Tuning a minibinder against Ras guanine nucleotide exchange factor R

The starting design is a helical minibinder of 84 residues that rests mainly its second and fourth helices against the N-terminal Ras-GEF domain of Ras guanine nucleotide exchange factor R from Dictyostelium discoideum. Every structure, gain, loss and tie described here is computed rather than measured.

Target sequence: GRYVPKAGTLNKLISALTQDNKHDISRYTKTFLLTYQSFTNPWKLMEKLIQRYNVPLDEKPDVRATTQLRVVSFMQTWIERNFNDFDDQLIGQLKEFRTRLLMDNNNDLAVILGGLIKKKE

Starting design: NMIKLRKAKGLSKEELKEVIRDLFNLHRDAMLDGSDDEDLAKWFEEVEEIIEEKAKENTEEGPAEAAVEIIFGYQKALDRFLNQ

On helix 2, binder Leu26 nestles among target Leu13, Leu17, Tyr28 and Phe32, and binder Asp22 forms a salt bridge with target Arg27. Helix 4 lies along target Tyr3, Pro5 and Lys6, while helix 1 reaches target Thr35. Each step makes one mutation in the best binder so far, called the reference.

1. Q: Is p.Leu78Phe an upgrade over the starting design? A: No, it is predicted to be a sideways move. On helix 4, leucine only grazes target Thr9, whereas phenylalanine rests against target Tyr3. The binder shifts, gaining contacts near its own N-terminus but losing those with target Tyr28, and these changes may cancel out.

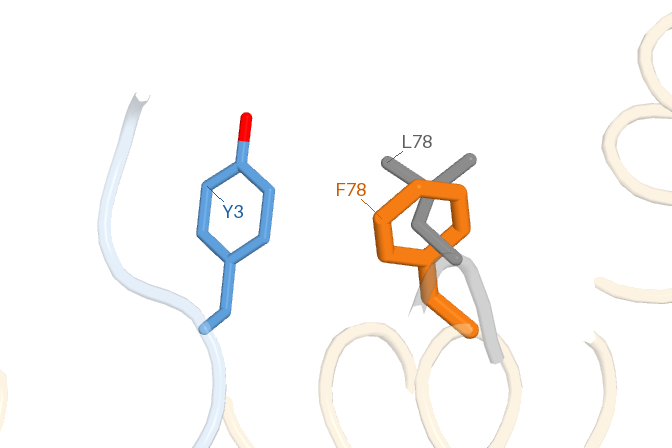
Close-up of p.Leu78Phe and target Tyr3, with the old binder overlaid on the new pose, the old side chain gray, the new one orange and target residues blue. The close-ups each come from a single predicted structure, whose polar contacts are dashed; a bond that most other predictions lack is treated as absent in the text.

2. Q: Is the p.Leu5Thr variant worse at binding than the reference? A: Yes, far worse in the prediction. Binder Leu5, on helix 1, leans on target Thr35, and with threonine the binder cannot be placed reliably. The smaller, more polar side chain may weaken packing against the target or within the binder.

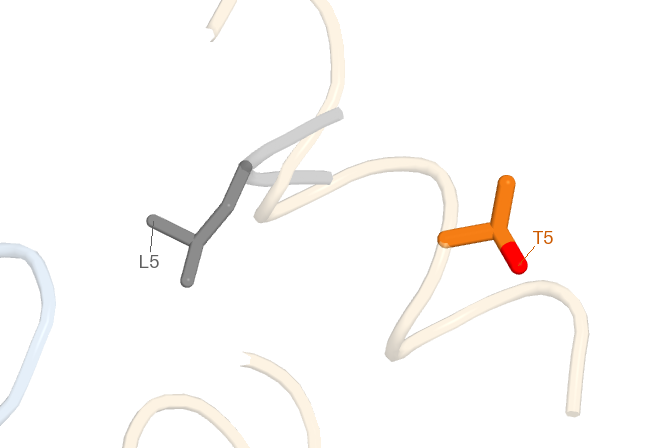
Close-up of p.Leu5Thr, with the old binder overlaid on the new pose.

3. Q: What does p.Gln75Ile do to binding? A: It strengthens predicted binding, and this variant becomes the reference. The pose shifts, and this helix 4 position trades target Pro5 for target Phe39. A branched hydrocarbon plausibly suits that aromatic ring better than a polar amide does, outweighing the lost contact between binder Leu5 and target Thr35.

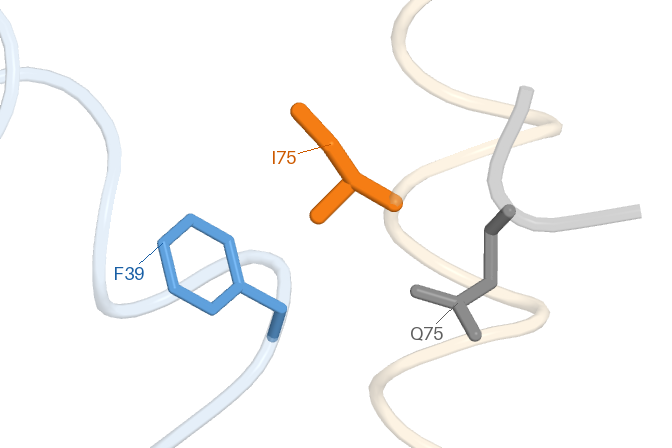
Overlay of p.Gln75Ile in the new pose, with target Phe39.

4. Q: How would p.Asp33Glu change the interaction with the target? A: It likely wouldn't, according to the prediction. Aspartate in this binder loop only brushes target Lys12 and Gln19 in the reference, while the longer glutamate hydrogen-bonds to Gln19. Such a bond may earn little because water offers similar partners.

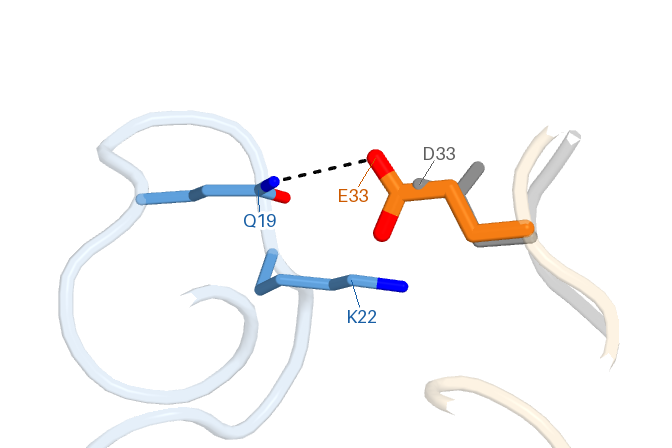
Close-up of p.Asp33Glu with target Gln19 and Lys22.

5. Q: Would you call p.Leu78His a gain or a loss for binding? A: Seemingly neither; the computed result is a wash. Leucine skims target Tyr3 and Thr9, whereas histidine meets target Pro5 and hydrogen-bonds to Thr9. Other contacts come and go, with binder Leu26 losing target Leu17. Neither ring tried here improves on leucine, which stays.

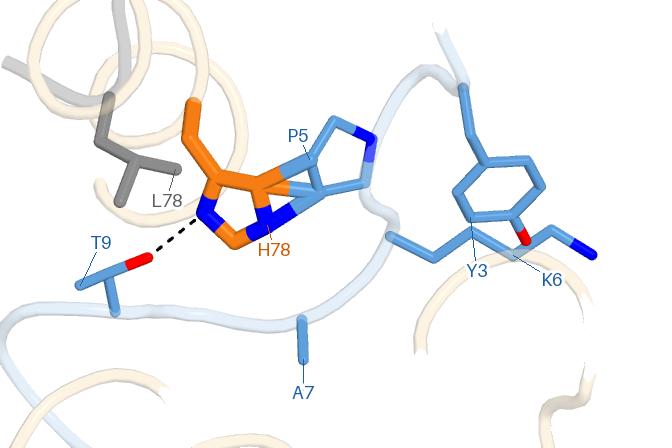
Close-up of p.Leu78His with target Tyr3, Pro5, Lys6, Ala7 and Thr9.

6. Q: Is this binder improved by p.Lys4Val? A: It appears so in the prediction, and the mutation joins p.Gln75Ile in the reference. Lysine on helix 1 has no steady partner, but valine sits against target Thr35, Gln37 and Ser38. As the pose shifts, binder Asn1 and Lys7 hydrogen-bond to the target backbone at Gln37 and Leu33 respectively, although some contacts with target Leu34 and Tyr28 go. A compact nonpolar side chain probably settles here more readily than a long, charged one.

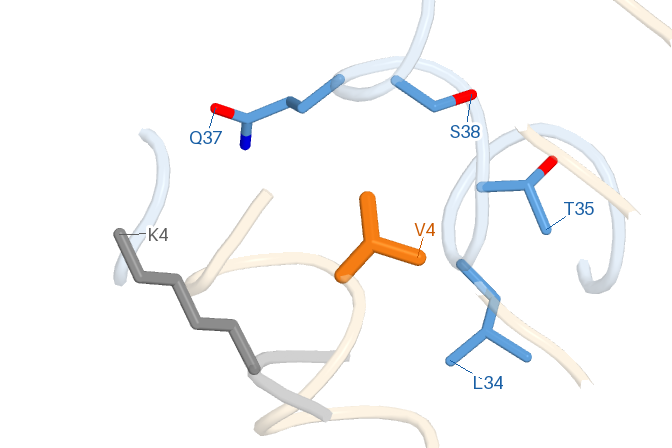
Overlay of p.Lys4Val in the new pose, with target Leu34, Thr35, Gln37 and Ser38.

7. Q: Is p.Asp79Ile an upgrade over the reference? A: No, it is a large predicted downgrade. Aspartate on helix 4 lies against target Tyr3 and hydrogen-bonds to it. Isoleucine's side chain cannot form that bond and finds no lasting contact. The binder also moves, breaking the salt bridge from its Glu18 to target Arg27, so the aspartate may help set the pose.

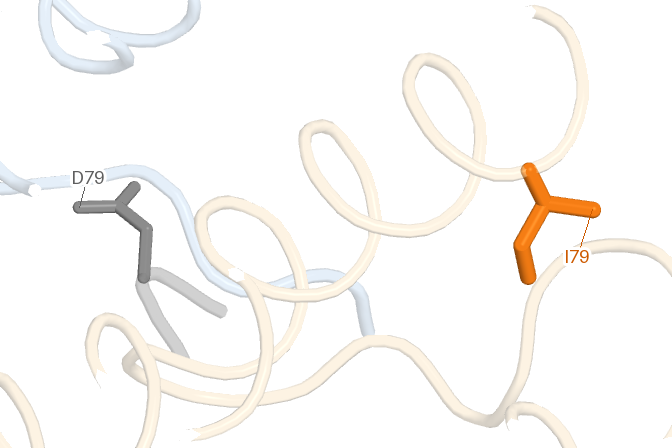
Close-up of p.Asp79Ile, with the old binder overlaid on the new pose.

8. Q: Is the p.Asp29Gln variant worse at binding than the reference? A: Yes, it is modelled as much worse. Aspartate on helix 2 only just reaches target Lys22 and Tyr28, while glutamine presses against Tyr28. Binder Asn1 loses its bond to the target backbone, but other contacts appear, so contacts alone do not explain the drop. Removing a negative charge near target Lys22 may contribute.

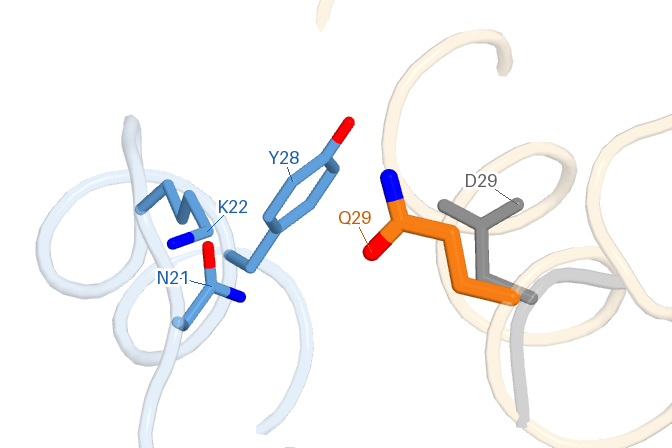
Close-up of p.Asp29Gln with target Asn21, Lys22 and Tyr28.

9. Q: What does p.Asn1Met do to binding? A: It weakens predicted binding. Asparagine at the binder's tip hydrogen-bonds to the backbone of target Gln37, whereas methionine merely rests against that residue. Binder Val4 also loses target Ser38, and binder Lys7 its bond to target Leu33, suggesting that the start of helix 1 is less well seated.

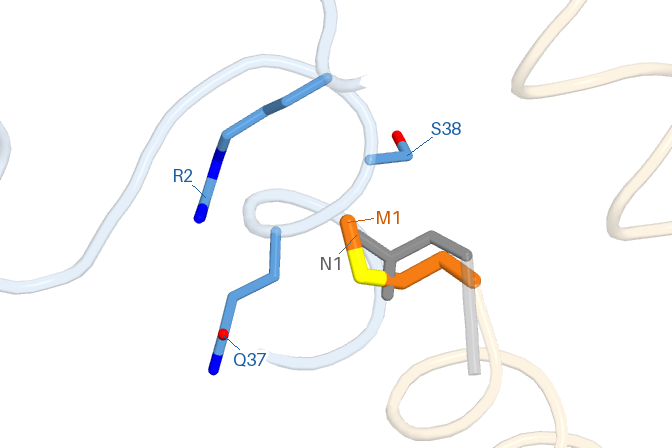
Close-up of p.Asn1Met with target Arg2, Gln37 and Ser38.

10. Q: How would p.His27Val change the interaction with the target? A: It would be expected to weaken it greatly. Histidine on helix 2 spans target Leu13 and Phe39, but valine reaches only Leu13, and neighbouring binder Leu26 loses its own contact with that leucine. Valine seems too short to cover the patch that the ring does.

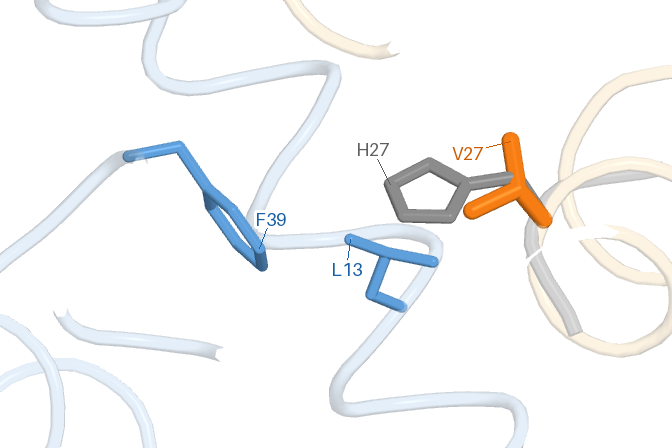
Close-up of p.His27Val with target Leu13 and Phe39.

11. Q: In your view, is p.Leu26Val a gain or a loss for binding? A: A heavy loss, as computed. In the reference, leucine fits among target Leu13, Leu17 and Phe32; with valine, no dependable bound arrangement emerges. Both are hydrophobic, so the cause may be valine's shorter reach or its lower preference for helices.

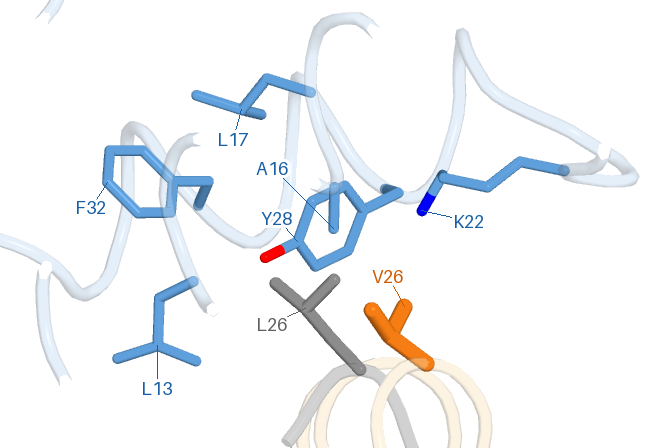
Close-up of p.Leu26Val with target residues including Leu13, Leu17, Tyr28 and Phe32.

12. Q: Is this binder improved by p.Val4Thr? A: It appears not; predicted binding worsens sharply. Threonine resembles valine in shape but has a hydroxyl in place of a methyl. It exchanges the packing against target Thr35, Gln37 and Ser38 for a hydrogen bond to Ser38, while binder Lys7 loses its links to target Leu33 and Asp85. The new bond apparently cannot repay those losses.

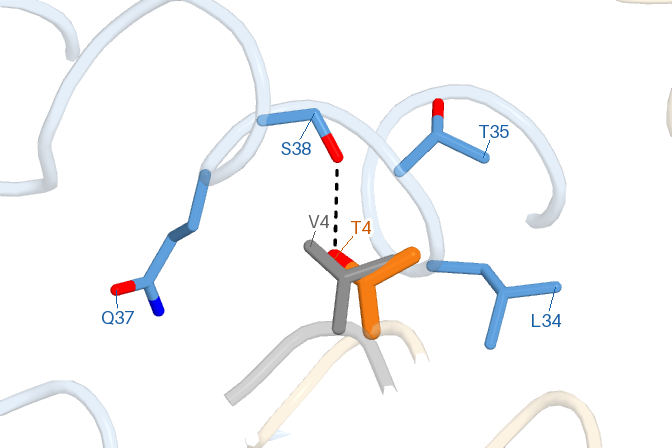
Close-up of p.Val4Thr with target Leu34, Thr35, Gln37 and Ser38.

13. Q: Is p.Phe72Leu an upgrade over the reference? A: No, the prediction is a steep downgrade. Phenylalanine on helix 4 makes only glancing contact with target Ser38, yet leucine leaves the binder's placement uncertain. So light a contact does not account for the result; the ring may support the binder's own fold.

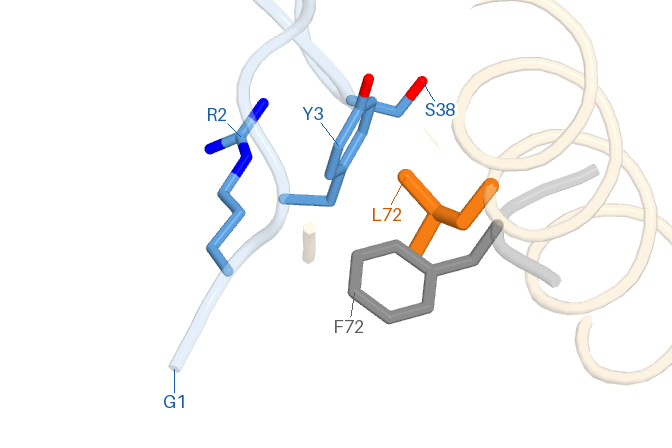
Close-up of p.Phe72Leu with target Gly1, Arg2, Tyr3 and Ser38.

14. Q: Is the p.Val19Ser variant worse at binding than the reference? A: Yes, it is computed to be far worse. Valine on helix 2 touches target Leu34, and the serine variant has no convincing docked position. A small polar side chain is probably a poor partner for that leucine.

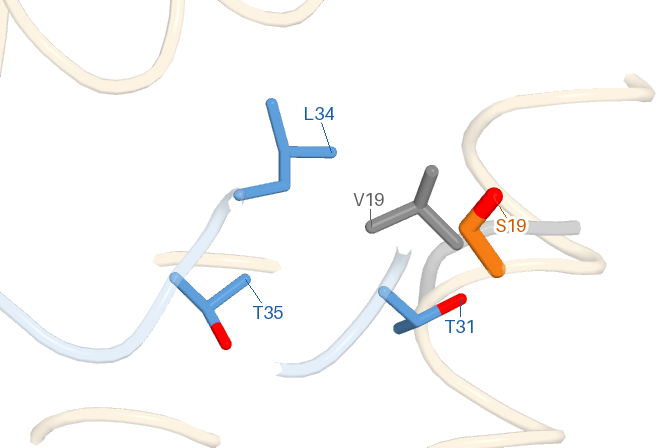
Close-up of p.Val19Ser with target Thr31, Leu34 and Thr35.

15. Q: What does p.Val4Ala do to binding? A: It weakens modelled binding. Where valine fits against target Thr35, Gln37 and Ser38, alanine scarcely reaches Thr35 and Ser38. The pose shifts, and the bonds to the target backbone at Gln37 and Leu33 disappear. The penalty is milder than with threonine, which suggests that lost bulk costs less here than added polarity.

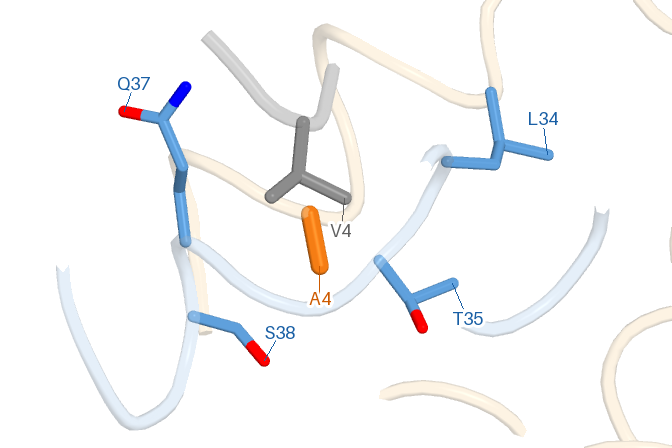
Overlay of p.Val4Ala in the new pose, with target Leu34, Thr35, Gln37 and Ser38.

16. Q: How would p.Ala8Leu change the interaction with the target? A: It is predicted to strengthen it greatly, and this variant becomes the reference. Alanine on helix 1 hardly reaches target Leu34, whereas leucine lies against it. Burying more nonpolar surface there plausibly outweighs what is lost: binder Asn1's bond to target Gln37, binder Glu18's salt bridge to target Arg27, and binder Val19's contact with target Leu34.

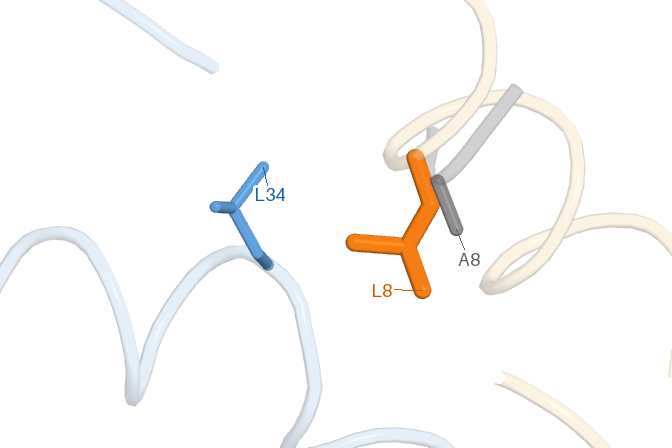
Close-up of p.Ala8Leu with target Leu34.

The best design in the series carries p.Lys4Val, p.Ala8Leu and p.Gln75Ile. It ranks far above the start, and its interface is predicted with confidence.

Final design: NMIVLRKLKGLSKEELKEVIRDLFNLHRDAMLDGSDDEDLAKWFEEVEEIIEEKAKENTEEGPAEAAVEIIFGYIKALDRFLNQ

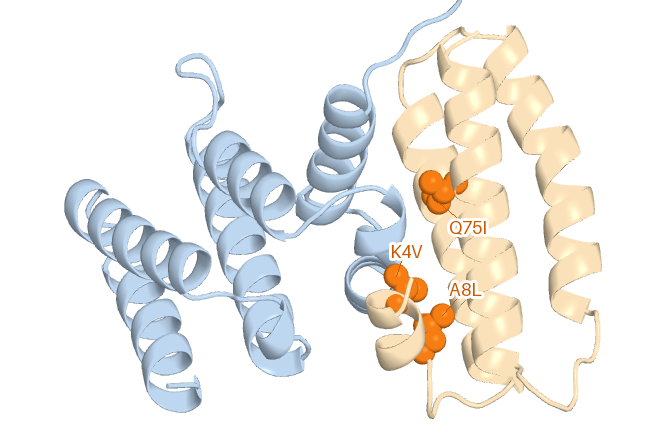
The final complex, with the target pale blue, the binder pale orange and the side chains that differ from the start as orange spheres.

For this target, the predictions favor well-fitted nonpolar side chains across binder helices 1, 2 and 4. Helix 1 does best with Val4 against target Thr35, Gln37 and Ser38, and Leu8 against target Leu34. Helix 2 calls for the reach of Leu26 and the ring of His27 over the hydrophobic patch around target Leu13. Helix 4 benefits from Ile75 against target Phe39.

Around this packing, the predictions favor keeping binder Asn1, Asp29 and Asp79 over the replacements tried. In the final model, binder Lys7, Asp22 and Asp79 form salt bridges with target Asp85, Arg27 and Lys6 respectively. Binder positions 33 and 78 tolerate the changes tried, but extra hydrogen bonds there bring no predicted gain. The predictions argue against a polar or undersized residue at binder position 4, and against shrinking binder Leu5, Val19, Leu26, His27 or Phe72, even where direct contact with the target looks slight.